Scientist: The site on our target, a carrier domain-containing protein from Sellimonas intestinalis, mixes exposed hydrophobic side chains with many acidic ones. How does a binder cover the greasy parts while accommodating all that negative charge?

The target is: MSKNDICEKVMGILKQILDYNNGLIPTTYTEEFGERLSSIEFVTFIVEIESEFEIEIDDDDFELNNMDTVEKIANLVTRYLSEEASQ

The starting design, an 81-residue minibinder, is: MRVSFFERFLTREQRRQVRKLGRRERRVAILRILLDDAERDYQRRRPRARSSGDREAVAQLRRGIEAAQKLLARFERRAQQ

Here is the predicted structure of the unmutated complex.
Amino acid sequence: MSKNDICEKVMGILKQILDYNNGLIPTTYTEEFGERLSSIEFVTFIVEIESEFEIEIDDDDFELNNMDTVEKIANLVTRYLSEEASQ
Amino acid sequence: MRVSFFERFLTREQRRQVRKLGRRERRVAILRILLDDAERDYQRRRPRARSSGDREAVAQLRRGIEAAQKLLARFERRAQQ
């Protein structure tokens, strides 16, 4: 799965949540969106990311600076998928 | 600064209390605080939701509570190990 494919899937999930709260949808994968989600919306987002990619994000990776753009989340997902393949 | 996303939603007093805990216990405590707040908000809003917009907001809040409950259950299992 390419990084671009991961970015598209992440953007799709984000759009669903932001559409629901009438939030501004990012137009690029590098646009910051972290302040557009409430705590509970962010939990929803992360749980859906884990389900989509069948990964379990470690608690230490739950940091705003790791997760405030689509690209950063895609990098995180890529790391987990790569580590899974190495095992 | 490497601040947990969830800690930003706590009061200063709540942050002080959870920082006394070990890392695994702190995660559980923070998520319980967020869940308690969200559940109170849900119970307050649900009977007052009249417009379709209000009902949609209440439904979204319920979905977030359910997601957080699943994450809490995972964190609690790991704290037992």

Colleague: All the structures and binding effects here are computational predictions, with no experimental measurements behind them. Initially, the binder's first helix lays Phe5, Phe6 and Phe9 against the target's stretch from Ser38 to Val43. Its third and fourth helices add hydrophobic packing and offer arginines to the acids.

Scientist: Then take the first round of swaps to the binder. How does Arg27Ser affect the favourability of binding?

Colleague: It goes up in the prediction, so this becomes our working design. Arg27, on the third helix, forms salt bridges with the target's Asp59 and Asp60. Serine instead hydrogen-bonds to Asp59 and nestles against it, while the binder's Arg23 gains packing on Asp60. A short polar group may fit here more comfortably than a long, flexible cation.

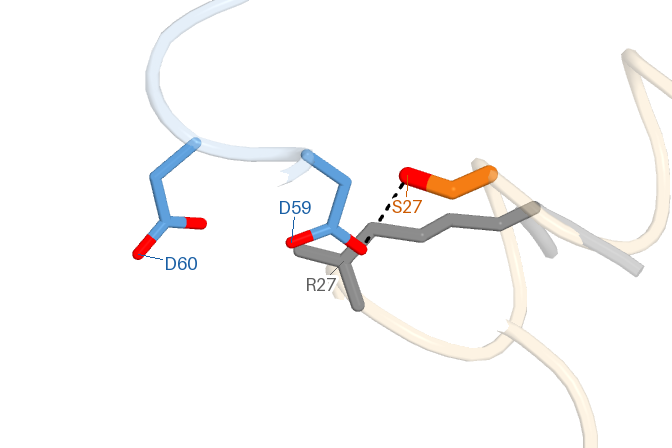
Arg27Ser beside the target's Asp59 and Asp60, with the old side chain gray, the new one orange and target residues blue. Each close-up shows one of several predicted models, with close polar atoms joined by dashes; the text goes by what most predictions agree on, which may be fewer bonds.

Scientist: Would Val3Ile + Phe5Trp + Arg8Tyr mature affinity?

Colleague: No, predicted affinity stays flat, and we leave them out. On the first helix, tryptophan reaches the target's Val43 and Phe62, but the binder's Phe6 loses its packing. Tyrosine trades Arg8's salt bridge with the target's Glu35 for contact with Leu64, and loop position 3 loses its backbone hydrogen bond to that leucine. Gains and losses may cancel.

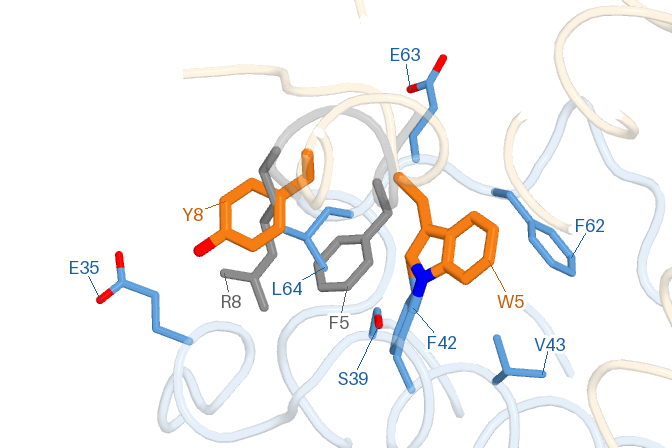
Phe5Trp and Arg8Tyr with the target's Glu35, Phe42, Val43, Phe62 and Leu64.

Scientist: True or false: Arg2Gly + Arg8Ala + Phe9Tyr would favor binding.

Colleague: False; modelled binding is unaffected, so the working design stands. Alanine gives up Arg8's links to the target's Gly34 and Glu35, while tyrosine adds a hydrogen bond to the target's Leu37 backbone. Position 2 only grazes the surface either way.

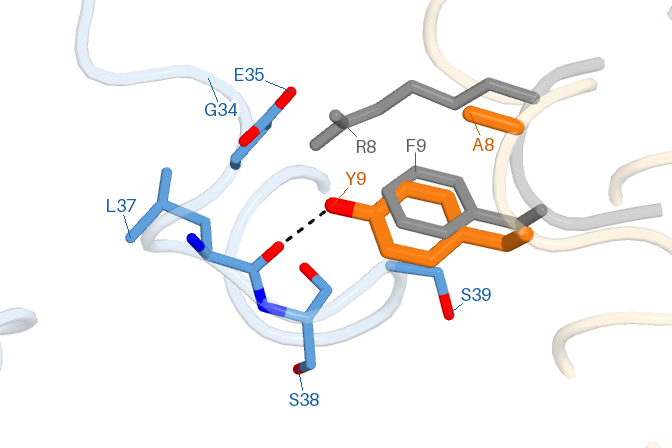
Phe9Tyr and Arg8Ala near the target's Gly34, Glu35, Leu37, Ser38 and Ser39.

Scientist: Does Phe5Trp + Phe9Leu + Leu71Phe improve binding?

Colleague: No, predicted binding is far worse, and we drop the set. The original residues cover the target's Phe42, Leu64, Ser38, Ser39 and Phe62, but the variant has no reliable placement, so its contacts cannot be read. Tryptophan was tolerated earlier in other company, which casts suspicion on the other swaps without separating them.

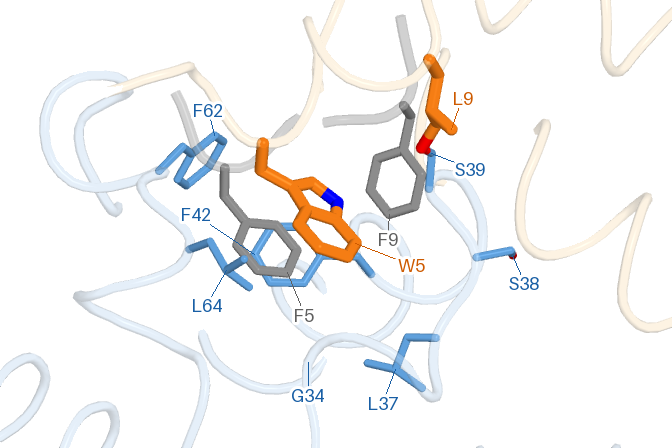
Phe5Trp and Phe9Leu with the target's Ser38, Ser39, Phe42, Phe62 and Leu64.

Scientist: Would Arg2Gly alone compromise the binder's hold?

Colleague: Unlikely; the computed hold stays about the same, and we keep arginine. Either residue merely brushes the target's Glu63 from the N-terminal loop. Nearby, the binder's Phe5 and Phe9 gain some packing and Phe6 loses some, with no evident net benefit.

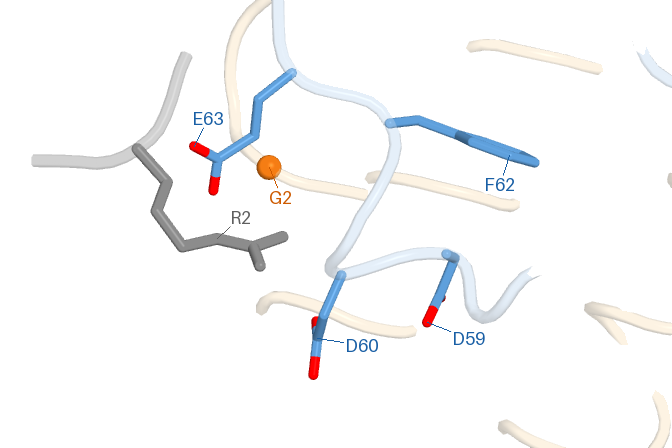
Arg2Gly, with the old binder laid onto the new pose, near the target's Asp59, Asp60, Phe62 and Glu63.

Scientist: Is Phe9Tyr by itself an upgrade?

Colleague: More of a predicted sidegrade, so phenylalanine stays. Both rings rest on the target's Ser38 and Ser39. Tyrosine again bonds to the target's Leu37 backbone, while the binder's Leu71 slips off the target's Phe62. A hydrogen bond that replaces bonds to water often earns little.

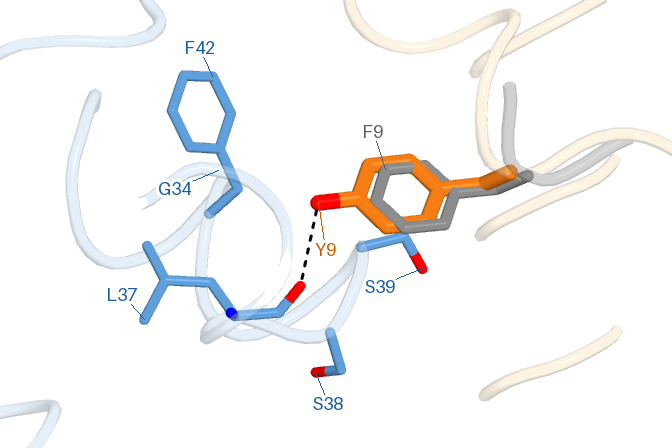
Phe9Tyr beside the target's Leu37, Ser38 and Ser39.

Scientist: What does Leu71Lys do to the favourability of binding?

Colleague: It goes down in the model, and leucine stays. From the fourth helix, Leu71 packs against the target's Phe62. Lysine keeps that contact and adds a salt bridge to the target's Glu50 and a hydrogen bond to its Ile57 backbone, but the binder's Arg74 loses its own bond to that backbone. Lysine may be competing with it, and paying to bring charge into hydrophobic surroundings.

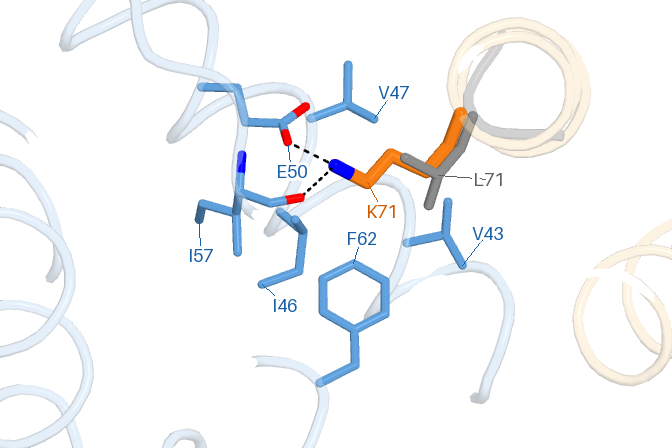
Leu71Lys among the target's Ile46, Val47, Glu50, Ile57 and Phe62.

Scientist: Would Gln60Ala count as affinity-maturing?

Colleague: No, computed affinity is level, so we retain glutamine. Both residues lean on the target's Tyr20 from the fourth helix, and with alanine the binder's Arg63 hydrogen-bonds to that tyrosine. The amide seems dispensable.

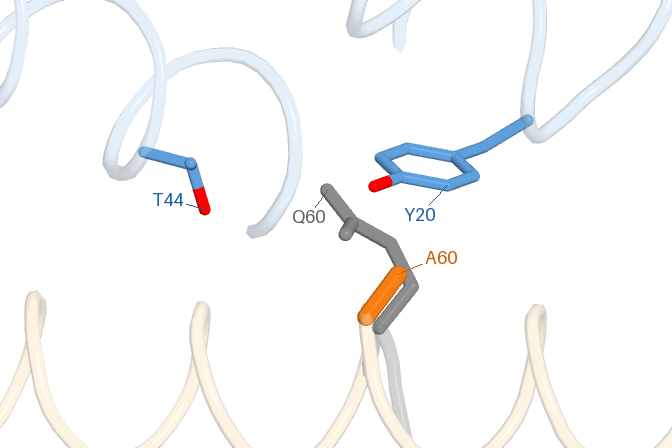
Gln60Ala near the target's Tyr20 and Thr44.

Scientist: True or false: Leu71Ile would favor binding.

Colleague: False; it is predicted to disfavor binding, and is set aside. Isoleucine still meets the target's Phe62 and also reaches Ile46 and Val47, yet the binder's Phe6 loses packing on the target's Phe42, as does Arg23 on the target's Asp60. Branching nearer the backbone may shift how the binder sits. Hydrophobicity alone does not seem enough here.

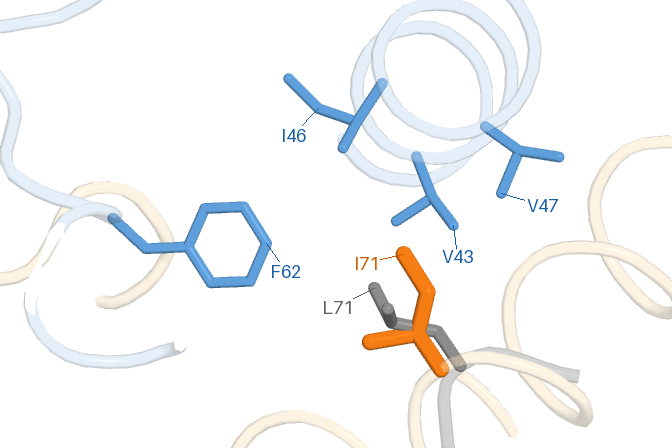
Leu71Ile with the target's Val43, Ile46, Val47 and Phe62.

Scientist: Does Ala68Glu improve binding?

Colleague: No, modelled binding gets worse, so alanine remains. This fourth-helix position just grazes the target's Ile40 and Val43. Glutamate presses against both, which probably strips water from a carboxylate without giving it a partner.

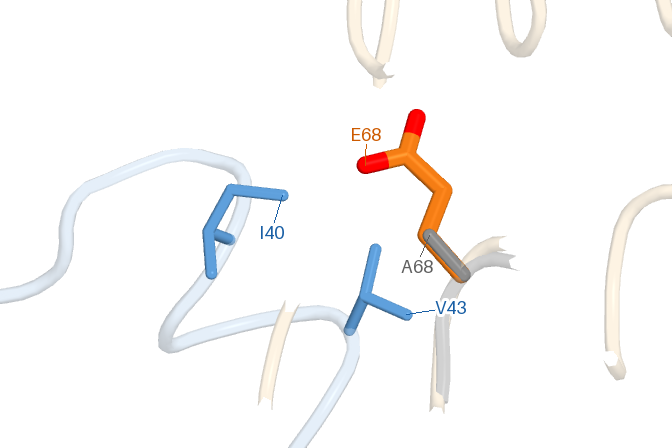
Ala68Glu facing the target's Ile40 and Val43.

Scientist: Is Ser4Thr likely to loosen the hold?

Colleague: No, the expected hold is much the same, and serine stays. On the first helix it skims the target's Phe62, while threonine makes no lasting contact, so little changes.

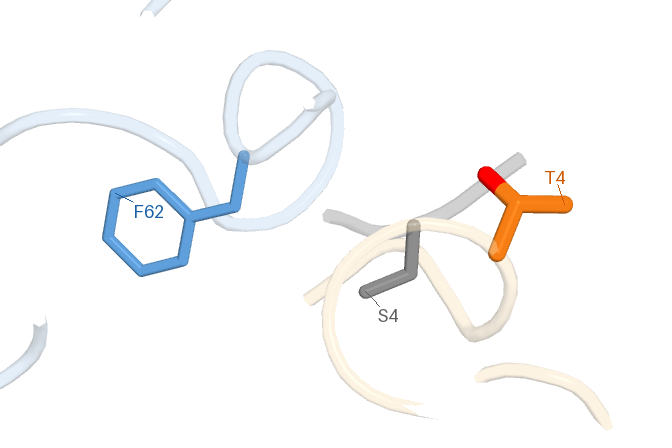
Ser4Thr near the target's Phe62.

Scientist: Is Val3Met + Glu56Ala + Ala67Leu an upgrade?

Colleague: Yes, a predicted upgrade, and all three enter the working design. On the fourth helix, leucine extends alanine's contact with the target's Val47 to Thr44. Position 56 stays at the fringe of the target's Tyr20 but sheds a negative charge, which may help against an acidic partner. Methionine skims the target's Phe62, losing valine's backbone bond to Leu64, and the binder's Leu71 loses its packing on Phe62. No swap is isolated, so the credit belongs to the set.

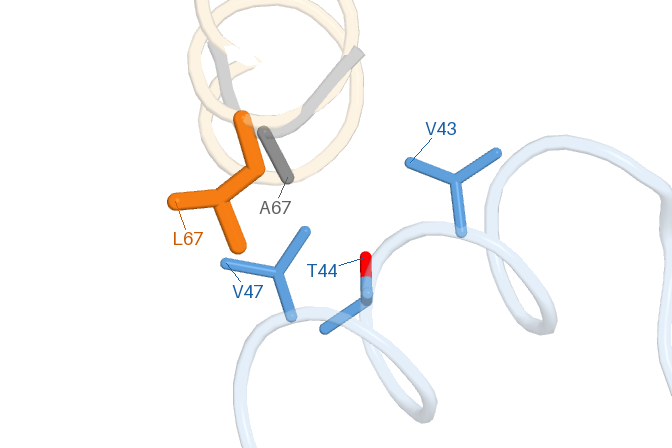
Ala67Leu beside the target's Val43, Thr44 and Val47.

Scientist: How does Arg74Phe change the favourability of binding?

Colleague: It falls sharply in the prediction, so arginine stays. From the fourth helix, Arg74 forms salt bridges with the target's Glu50 and Glu56 and hydrogen-bonds to its Ile57 backbone. With phenylalanine, no trustworthy binding arrangement emerges. The ring offers neither charge nor hydrogen-bond donors, which suggests this network is an anchor.

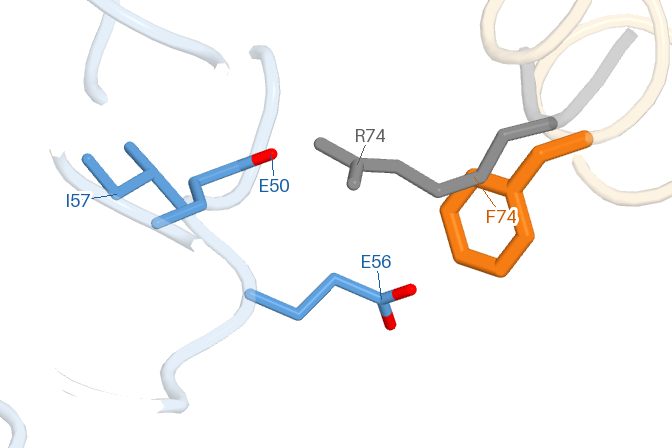
Arg74Phe, with the variant laid onto the earlier design's pose, beside the target's Glu50, Glu56 and Ile57.

Scientist: Would Arg63Tyr be an affinity-maturing change?

Colleague: Yes, it matures predicted affinity, and we carry it forward. Arg63, also on the fourth helix, makes a salt bridge with the target's Glu48. Tyrosine holds that acid through a hydrogen bond and also packs against the target's Thr44. Covering more surface while keeping a polar partner plausibly outweighs the lost charge.

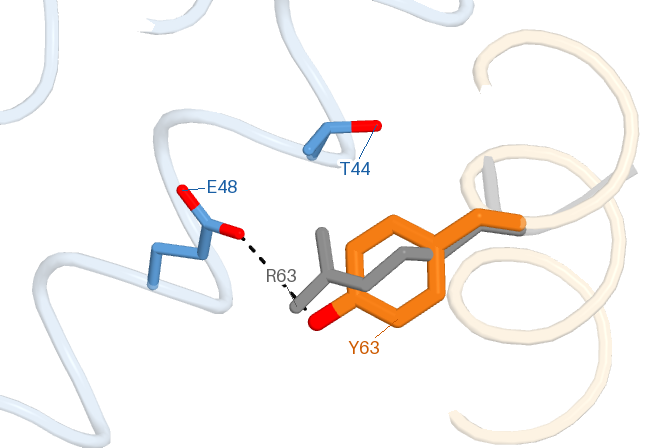
Arg63Tyr with the target's Thr44 and Glu48.

Scientist: True or false: Met1Ser would favor binding.

Colleague: False; computed binding hardly moves, and methionine remains. Serine gives up the terminal residue's contact with the target's Glu63, and the binder's Phe5 and Phe9 lose some packing, though Phe5 gains the target's Gly34. The contacts do not explain why this costs so little.

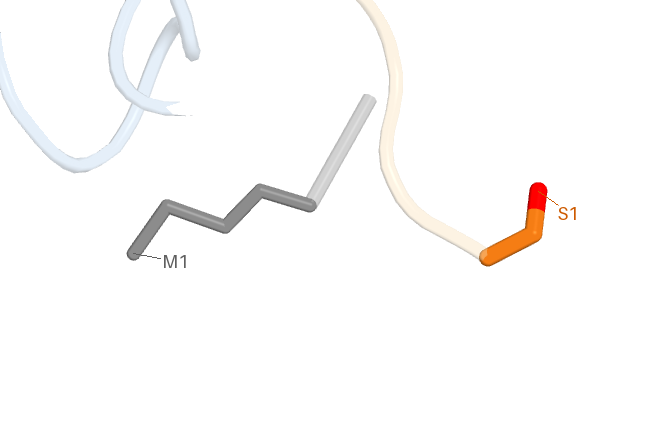
Met1Ser, with the old binder laid onto the new pose and no target residue close enough to draw.

Scientist: Does Leu67Val + Arg74His + Phe75Met improve binding?

Colleague: No, binding is modelled as much worse, and none is kept. Valine still touches the target's Val47 but misses Thr44. Histidine, shorter and mostly neutral, holds none of Arg74's partners, and methionine loses Phe75's packing on the target's Asp59 and Phe62. The binder's Phe5 also loses its backbone bond to Phe62. Position 74 is a natural suspect after Arg74Phe, but any of them could contribute.

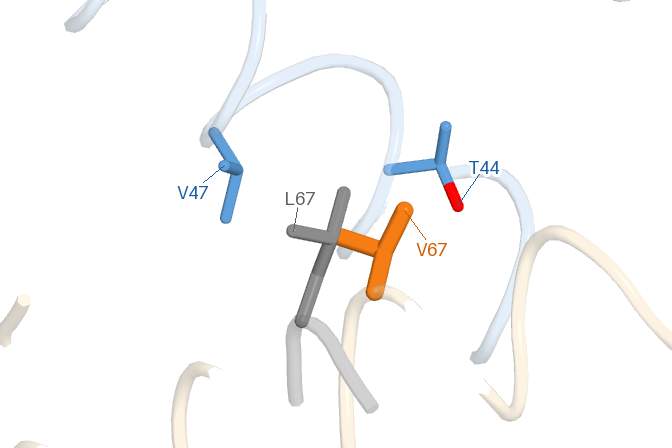
Leu67Val beside the target's Thr44 and Val47.

Scientist: Would Ala68Pro compromise the hold?

Colleague: Yes, severely, by the prediction, so we keep alanine. It sits lightly beside the target's Ile40 and Val43, whereas the proline variant finds no convincing position on the target. Proline lacks the backbone NH a helix needs, so it may distort the helix carrying the binder's Leu67, Leu71 and Arg74.

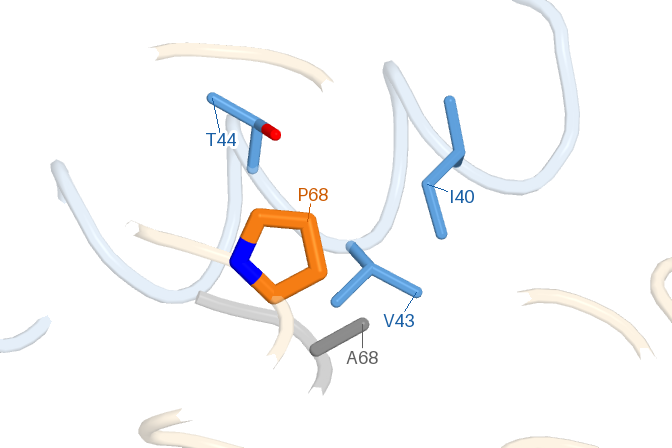
Ala68Pro near the target's Ile40, Val43 and Thr44.

Scientist: Is Ile65Met an upgrade?

Colleague: A sidegrade in the model, so isoleucine stays. Either fourth-helix side chain only brushes the target's Ile40. The binder's Arg78 loses its salt bridge with the target's Glu56, at no apparent cost.

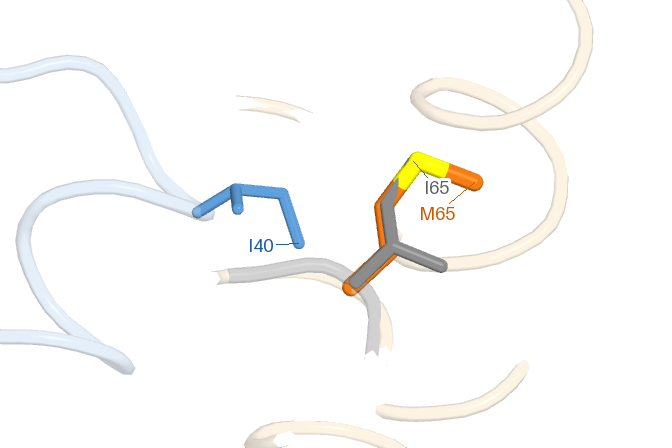
Ile65Met near the target's Ile40.

Scientist: And how does Phe5Ile affect the favourability of binding?

Colleague: It rises in the prediction, and the working design takes it. Isoleucine retains the ring's packing on the target's Phe42, Glu63, Leu64 and Met67, keeps the backbone bond to Phe62, and now packs against Phe62 too. The binder's Leu71 regains that same residue and Arg8 bonds to the target's Leu37 backbone, though Arg78 lets go of the target's Glu56. The compact side chain may let the binder settle more snugly.

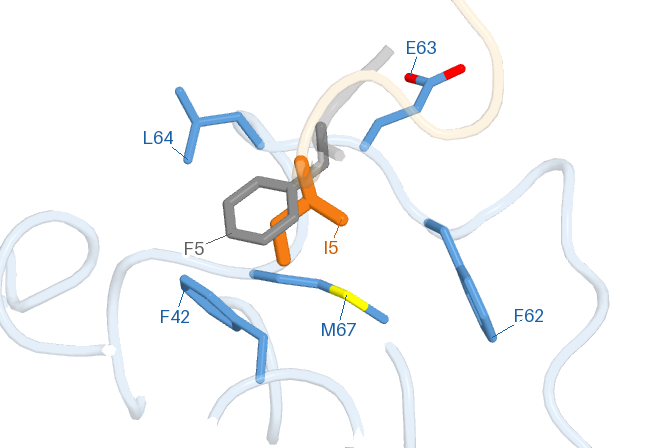
Phe5Ile among the target's Phe42, Phe62, Glu63, Leu64 and Met67.

Scientist: Which design comes out best overall?

Colleague: That one, carrying Val3Met + Phe5Ile + Arg27Ser + Glu56Ala + Arg63Tyr + Ala67Leu. Its predicted binding is far better than the starting design's, and its interface is modelled with confidence.

Its sequence is: MRMSIFERFLTREQRRQVRKLGRRERSVAILRILLDDAERDYQRRRPRARSSGDRAAVAQLRYGIELAQKLLARFERRAQQ

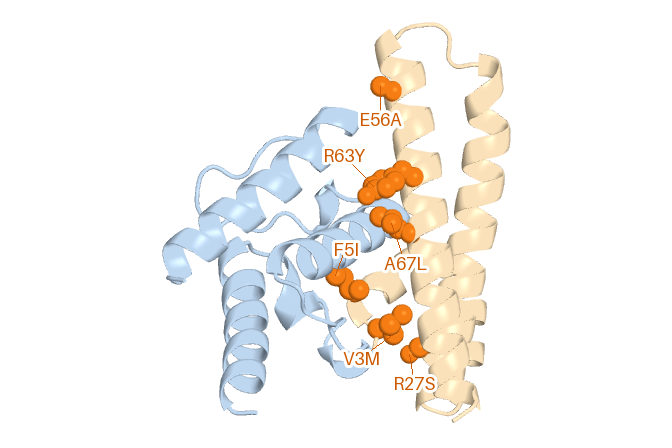
The whole final complex, with the target pale blue, the binder pale orange and side chains that differ from the start as orange spheres.

Scientist: So what does this target want from a binder?

Colleague: The predictions favor well-fitted hydrophobic side chains over the target's Phe42, Val43, Val47, Phe62 and Leu64. On the binder, that means isoleucine at 5, flanked by the rings at 6 and 9, and leucine at 71, with Phe75 beside it. Leucine at 67 fits this picture, though it arrived with other swaps.

Around the acids, the preference depends on position. The models favor the binder's Arg74 for the target's Glu50, Glu56 and Ile57 backbone, but serine at binder position 27 for the target's Asp59, and tyrosine at 63 for the target's Thr44 and Glu48. Binder positions 1, 2, 4, 60 and 65 look tolerant of the swaps tried.

The predictions argue against removing Arg74, putting lysine or isoleucine at 71, or replacing the small alanine at 68 with glutamate or proline. An extra contact or salt bridge is no guarantee of better predicted binding, because it may come at the expense of a neighbour's.